# Mutating a nanobody against an ABM domain-containing protein

The starting design is a 123-residue nanobody that sits on a mostly helical patch of an ABM domain-containing protein from Streptomycetaceae. Every structure and outcome here comes from computation, not from an assay.

Target sequence: MIGVLVTFTQNEKFDRSTLAGIASELRGPFEGMAGLRFKSFMLDEDGVQARNFYVWDDEEKGRSFFTKELVDKVTGVYGVPPTIEYLDIVGFVDNSGT

Starting nanobody: QLQLQESGPGLVKPSETLSLTCTVSGGSISSRLYRWGWIRQPPGKGLEWIGHIHFLGITQYNPSLENRVTISVDTSKNQFSLKLSSVTAADTAVYYCARGRSSSRDYDDFDYRGQGTLVTVSS

Folding the sequences together gives this model.
């Protein structure tokens, strides 16, 4: 199980309604995606970072998902290129099934 | 005016690959607002969702067909395609290309369709 944190940083605040629109437009491909446990589209408290967090059951898929083509497309969407952090998940609590 | 036009062979031999192309005019296939897909209607039966491709290049397929289906995009020609391998007589149907909104939660929710093309699987 691997976490992937994708961060888009700009000098000005992201507009919240614009980011919500982006999330709505891009959510479809992730619905029911095999090997992906969940994805969150997030905005930091200062509003200058859009941060999307992935949890992958399939680590190989999670590591290979962020191709140059995908990165170029999301760079166009957010207006800035992302930074990508790969995080080994050493423990996970899931209360969604309770 | 958006137009979707299916093209490809109307007759395919059993065990071969069915290959169709959808040409999009009056709109861009590269829009992140839309996803592009295929549906079919076997004779005397209801519509069956085959799959679609999203702006990010991510595909979603009907689980019953996913082992045999490939959907791809050619942005330079404003086209997307269907390949369905190892066909049998059960794959005889009218095939439609279609557009849906990327934000829709229903994978079979399409807001525009082509006229359809009959593909017959026969010796």
């Amino acid at each position: 199980m691997i976490g992937v944190l994708v961060t888009f940083t700009q000098n000005e605040k992201f507009d919240r309604s614009t980011l919500a629109g982006i999330a709505s437009e891009l959510r479809g491909p992730f619905e029911g995606m095999a090997g992906l446990r969940f994805k969150s589209f997030m905005l930091d408290e200062d509003g200058v970072q859009a941060r999307n967090f992935y949890v992958w059951d399939d680590e190989e898929k999670g590591r290979s998902f962020f191709t140059k083509e995908l990165v170029d497309k999301v760079t166009g969407v957010y207006g800035v290129p992302p930074t990508i952090e790969y995080l080994d998940i050493v423990g996970f609590v899931d209360n969604s099934g309770t | 005016q958006l137009q979707l036009q299916e093209s490809g062979p109307g007759l395919v031999k059993p065990s071969e690959t069915l290959s169709l192309t959808c040409t999009v005019s009056g709109g861009s296939i590269s829009s992140r607002l839309y996803r592009w897909g295929w549906i079919r209607q076997p004779p005397g039966k209801g519509l069956e969702w085959i799959g679609h491709i999203h702006f990010l290049g991510i595909t979603q397929y009907n689980p019953s067909l996913e082992n045999r289906v490939t959907i791809s995009v050619d942005t330079s020609k404003n086209q997307f395609s269907l390949k369905l391998s190892s066909v049998t007589a059960a794959d005889t149907a009218v095939y439609y290309c279609a557009r849906g909104r990327s934000s829709s939660r229903d994978y079979d929710d399409f807001d525009y369709r082509g006229q359809g093309t009959l593909v017959t699987v026969s010796s």

Numbering is sequential along each chain, with no antibody scheme.

In CDR1, R32 and L33 lie against target E25, and R32 forms a salt bridge with it. In CDR2, H54, L56 and I58 cover a largely nonpolar surface around target L26, P29 and F30. Nearby, binder F55 meets target K73 and V77, and binder Q60 hydrogen-bonds to the target backbone. In CDR3, S102 and S103 touch target E25 and S24, while R105 pairs with target E31, close to the target's positively charged R27.

## I29V and Y107R

The predicted outcome of I29V with Y107R is essentially no change in binding. Neither position touches the target steadily before or after, which probably explains the indifference. The starting design stays.

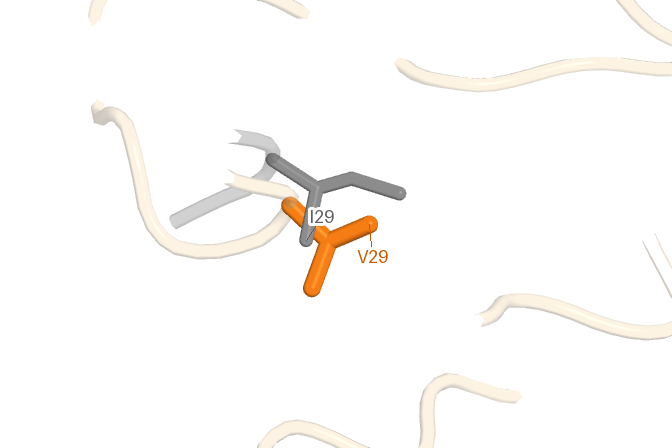
I29V, with the old side chain gray and the new one orange; target residues, blue in close-ups, are too distant to appear here. Only one of the repeated predictions is pictured each time, with dashes for its possible hydrogen bonds; only those that persist from model to model count as bonds in the text.

## H54M and R105Y

Introduced into the starting design, H54M and R105Y produce a large loss in predicted binding and are dropped. H54 had rested on target G28 and P29, and R105 had paired with target E31. The variant cannot be placed reliably on the target, so neither mutation can be singled out.

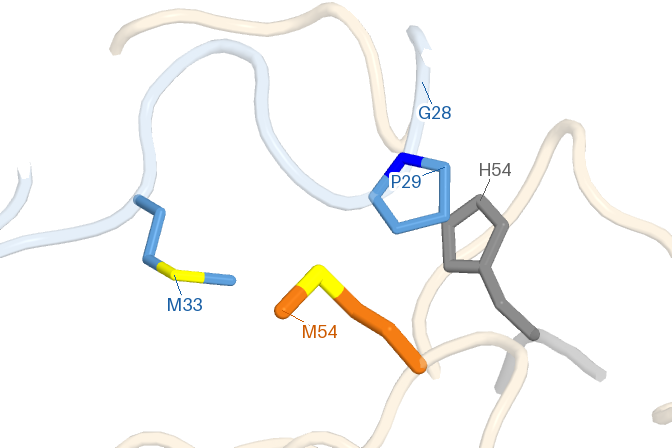
H54M beside target G28, P29 and M33.

## R32S and D108G

With R32S and D108G, the nanobody is predicted to bind more strongly, and both are carried forward. Serine replaces arginine's salt bridge to target E25 with a hydrogen bond and gives up target V77. A small polar group may fit better here. However, position 108, which has no steady contact either way, could contribute through loop flexibility or charge.

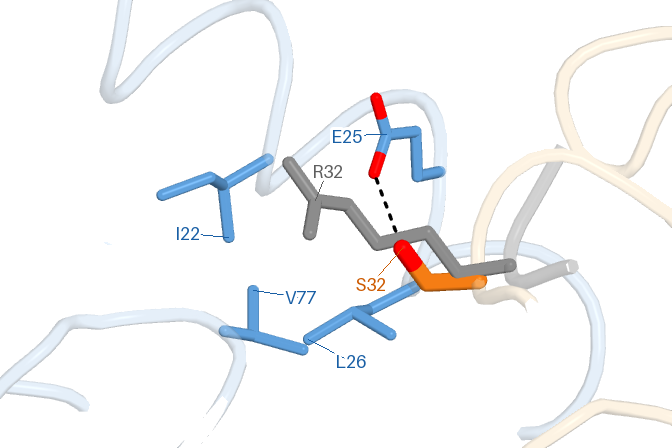
R32S among target I22, E25, L26 and V77.

## L33I and S103Y

The computed outcome of L33I with S103Y is a large loss, and the pair is discarded. In the best design so far, L33 leans on target E25, while S103 touches target S24 and makes a backbone hydrogen bond with target R27. No dependable arrangement emerges for the variant. Tyrosine may be too bulky, or isoleucine's branching may fit poorly.

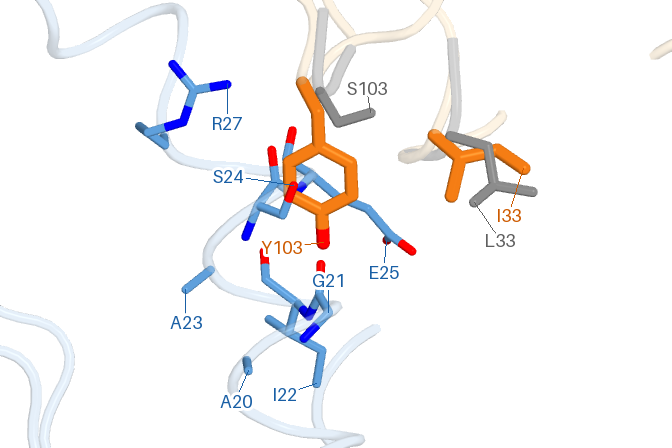
S103Y and L33I, overlaid on the earlier pose, near target S24, E25 and R27.

## L56Y and S103V

Introducing L56Y and S103V sharply reduces modelled binding, so neither is kept. L56 had nestled against target L26 and F30, a greasy surface that may not accept a larger, hydroxyl-bearing ring. Valine, meanwhile, replaces the small polar side chain beside target S24. These are inferences, since the variant's placement is uncertain.

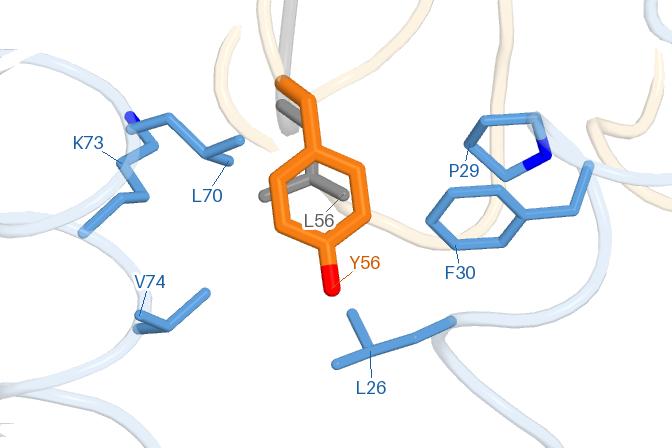
L56Y with target L26, P29, F30, L70, K73 and V74.

## I29T and Q60K

The variant carrying I29T and Q60K is expected to bind more strongly and becomes the best design so far. Glutamine had hydrogen-bonded to the backbone of target G28 and E31. Lysine keeps the E31 bond and lies against target P29, a plausible use of its long aliphatic stem. Binder H54 also shifts, leaving target G28 to touch L26 and bond to the E25 backbone. Binder position 29 makes no steady contact, though an indirect role remains possible.

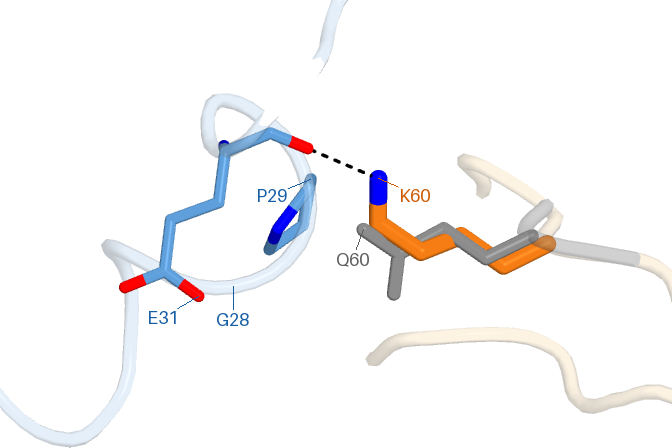
Q60K beside target G28, P29 and E31.

## S31T and S104D

The predicted result of S31T with S104D is about the same binding. Neither the old nor the new residues engage the target steadily, and the mutations are not adopted.

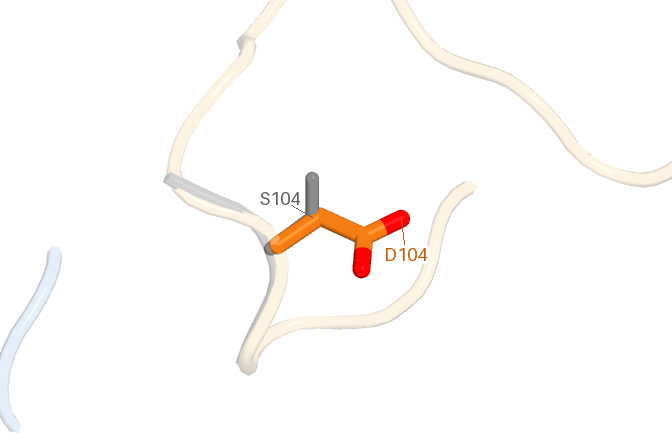
S104D, with no target residue near enough to draw.

## S32I and L33Y

Added to the best design so far, S32I and L33Y weaken predicted binding and are set aside. Isoleucine touches target I22, E25, L26 and V77 but loses serine's hydrogen bond, while tyrosine still rests on target E25. Despite some gains elsewhere, binder H54 loses target E25 and L26, and binder F55 loses target V77. The new packing may displace useful neighbors.

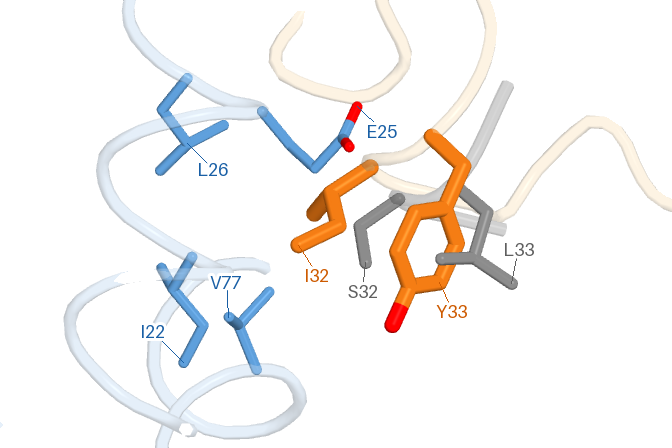
S32I and L33Y among target I22, E25, L26 and V77.

## S32T and R105K

With S32T and R105K, the nanobody is predicted to bind far more weakly, so both are dropped. Threonine keeps the bond to target E25 and reaches L26, but binder H54 and F55 lose the same contacts as in the previous variant. Lysine only grazes target E31, without arginine's salt bridge or its packing against target R27. Either conservative-looking mutation could be costly.

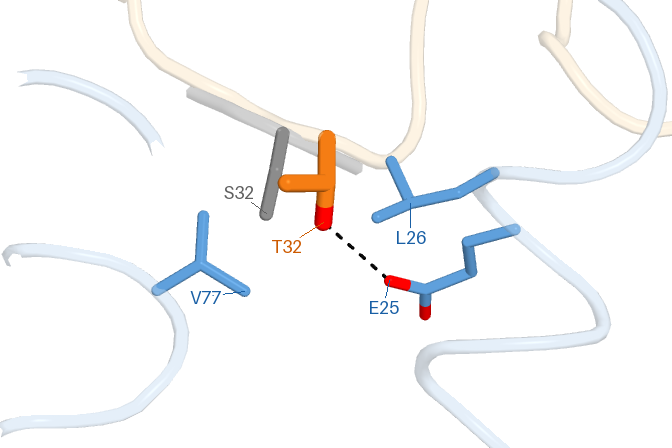
S32T beside target E25, L26 and V77.

## R105Y and D109A

The computed outcome of R105Y with D109A is an improvement, and both are kept. Tyrosine gives up the salt bridge but lies against target R27 and E31 and hydrogen-bonds to R27, probably relieving repulsion between the two arginines. Binder Y107 gains a hydrogen bond to target E31, while position 109 still has no steady contact. This casts suspicion on H54M in the earlier pairing with R105Y, although the background differs.

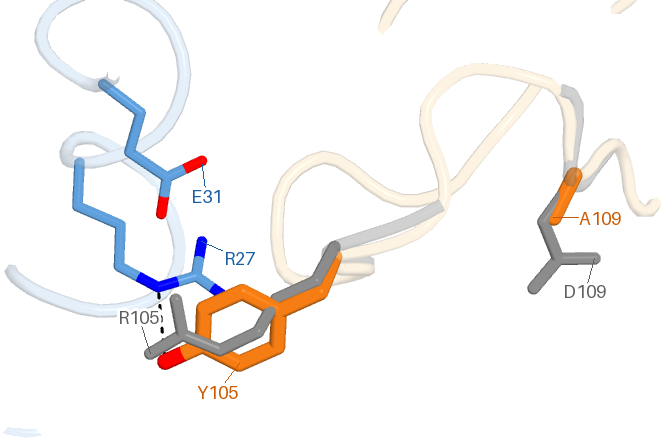
R105Y and D109A with target R27 and E31.

## S103N and Y105W

Introducing S103N and Y105W causes a large drop in expected binding, and neither stays. The variant has no reliable bound position. Both side chains grow, so asparagine may crowd target S24, and tryptophan may fail to reproduce tyrosine's bond to target R27.

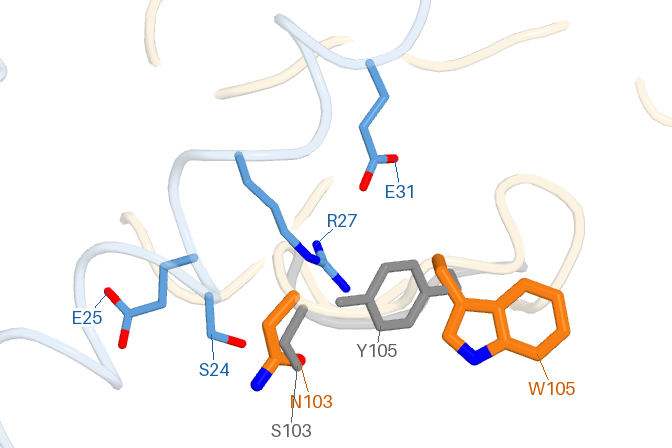
Y105W and S103N, overlaid on the earlier pose, near target S24, E25, R27 and E31.

## S32D and I58P

The S32D and I58P variant is predicted to bind much more weakly and is discarded. Its contacts cannot be assigned with confidence. Aspartate would put a negative charge beside target E25, while proline could distort CDR2 and sacrifice isoleucine's fit against target P29 and F65.

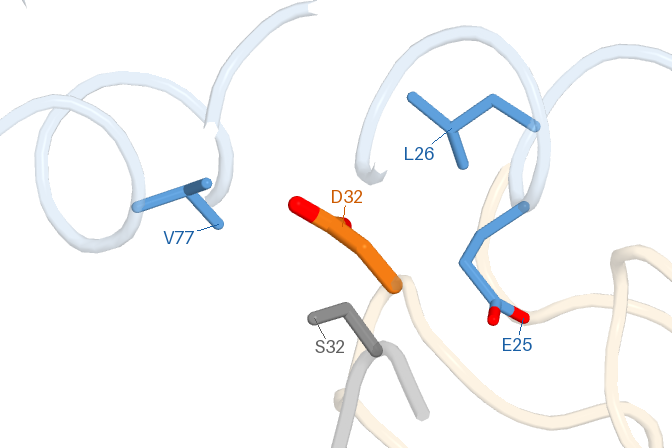
S32D near target E25, L26 and V77.

## S32R and Y107R

The modelled outcome of S32R with Y107R is a large loss, so the best design so far stands. R32 regains its salt bridge with target E25, but binder H54 and L56 lose target L26, and binder S103 leaves target S24. R107 forfeits tyrosine's bond to target E31. Y107R was tolerated before that bond existed, so its cost may depend on context.

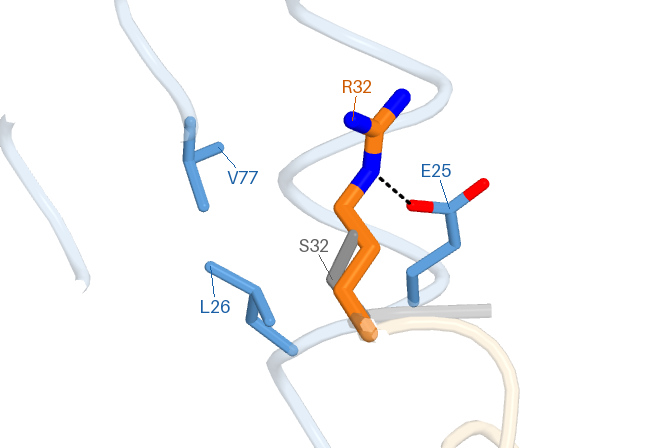
S32R with target E25, L26 and V77.

## S32I and K60Q

Together, S32I and K60Q produce a steep fall in predicted binding and are not retained. Isoleucine again trades a hydrogen bond for broader packing, and binder H54 again loses target E25 and L26. Glutamine preserves the bonds that lysine by now makes to the backbone of target G28 and E31, but loses P29. A new salt bridge between binder R101 and target E25 apparently does not compensate.

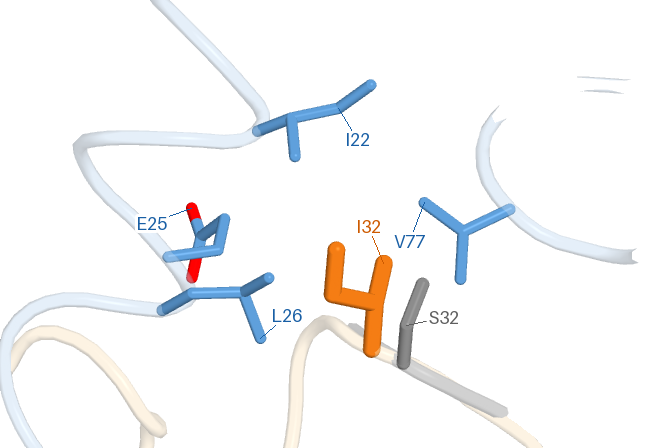
S32I among target I22, E25, L26 and V77.

## L33W and F55M

With L33W and F55M, the nanobody is expected to bind far more weakly, and both are dropped. No trustworthy complex emerges. Tryptophan may be too large beside target E25, and flexible methionine may not match phenylalanine's flat face against target K73 and V77.

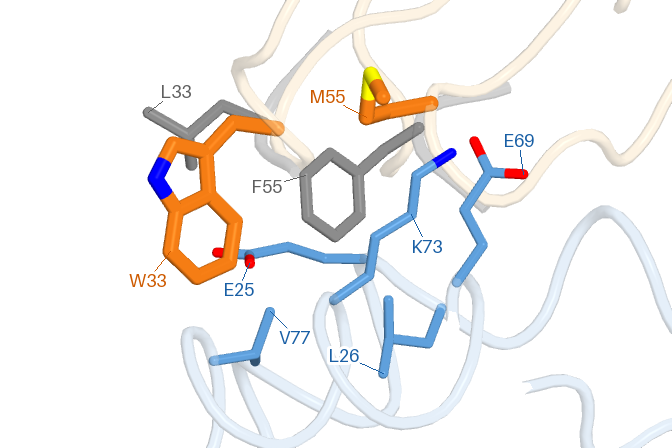
L33W and F55M, overlaid on the earlier pose, near target E25, K73 and V77.

## S103D and S104R

The predicted outcome of S103D with S104R is a large loss, and neither is adopted. The serines had sat by target S24 and R27, with S104 just brushing R27. The new geometry is uncertain, but aspartate may fit poorly and arginine may repel target R27.

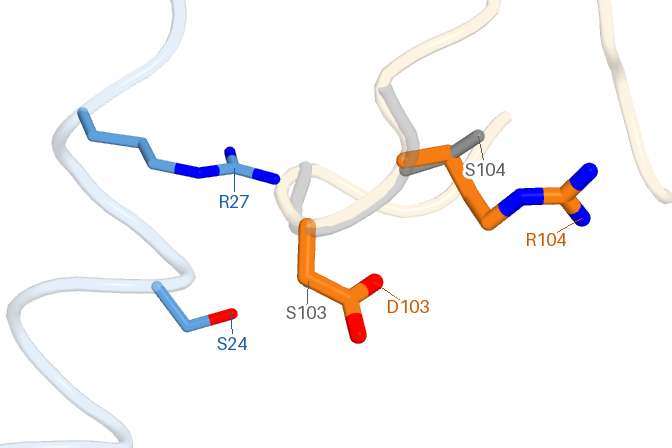
S103D and S104R, overlaid on the earlier pose, near target S24 and R27.

## The resulting design

The best design overall carries I29T, R32S, Q60K, R105Y, D108G and D109A. It is predicted to bind far better than the start, with a confidently modelled interface.

Final nanobody: QLQLQESGPGLVKPSETLSLTCTVSGGSTSSSLYRWGWIRQPPGKGLEWIGHIHFLGITKYNPSLENRVTISVDTSKNQFSLKLSSVTAADTAVYYCARGRSSSYDYGAFDYRGQGTLVTVSS

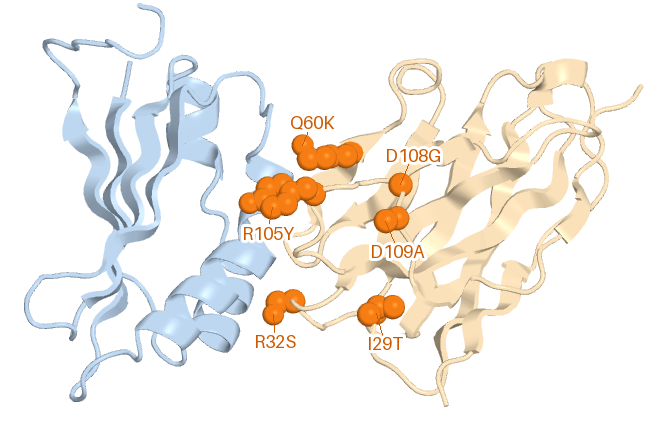
The final complex, with the target pale blue, the binder pale orange and the side chains that differ from the start as orange spheres.

## What this target wants

Because the mutations come in pairs, preferences at single positions are inferences.

In CDR2, the predictions favor keeping H54, aromatic F55, and aliphatic L56 and I58 over target L26, P29, F30, F65 and V77. They also favor lysine at binder position 60, which combines packing with bonds to the target backbone.

Around that core, they favor small, polar serine at binder position 32 and leucine at 33, both facing target E25. In CDR3, they favor serine at 103 beside target S24, and tyrosines at 105 and 107 to hydrogen-bond with target R27 and E31.

They disfavor enlarging binder S32 or S103, replacing L33, or disturbing the nonpolar CDR2 contacts. Extra packing or an added salt bridge looks unhelpful when it comes with binder H54 pulling away from target L26.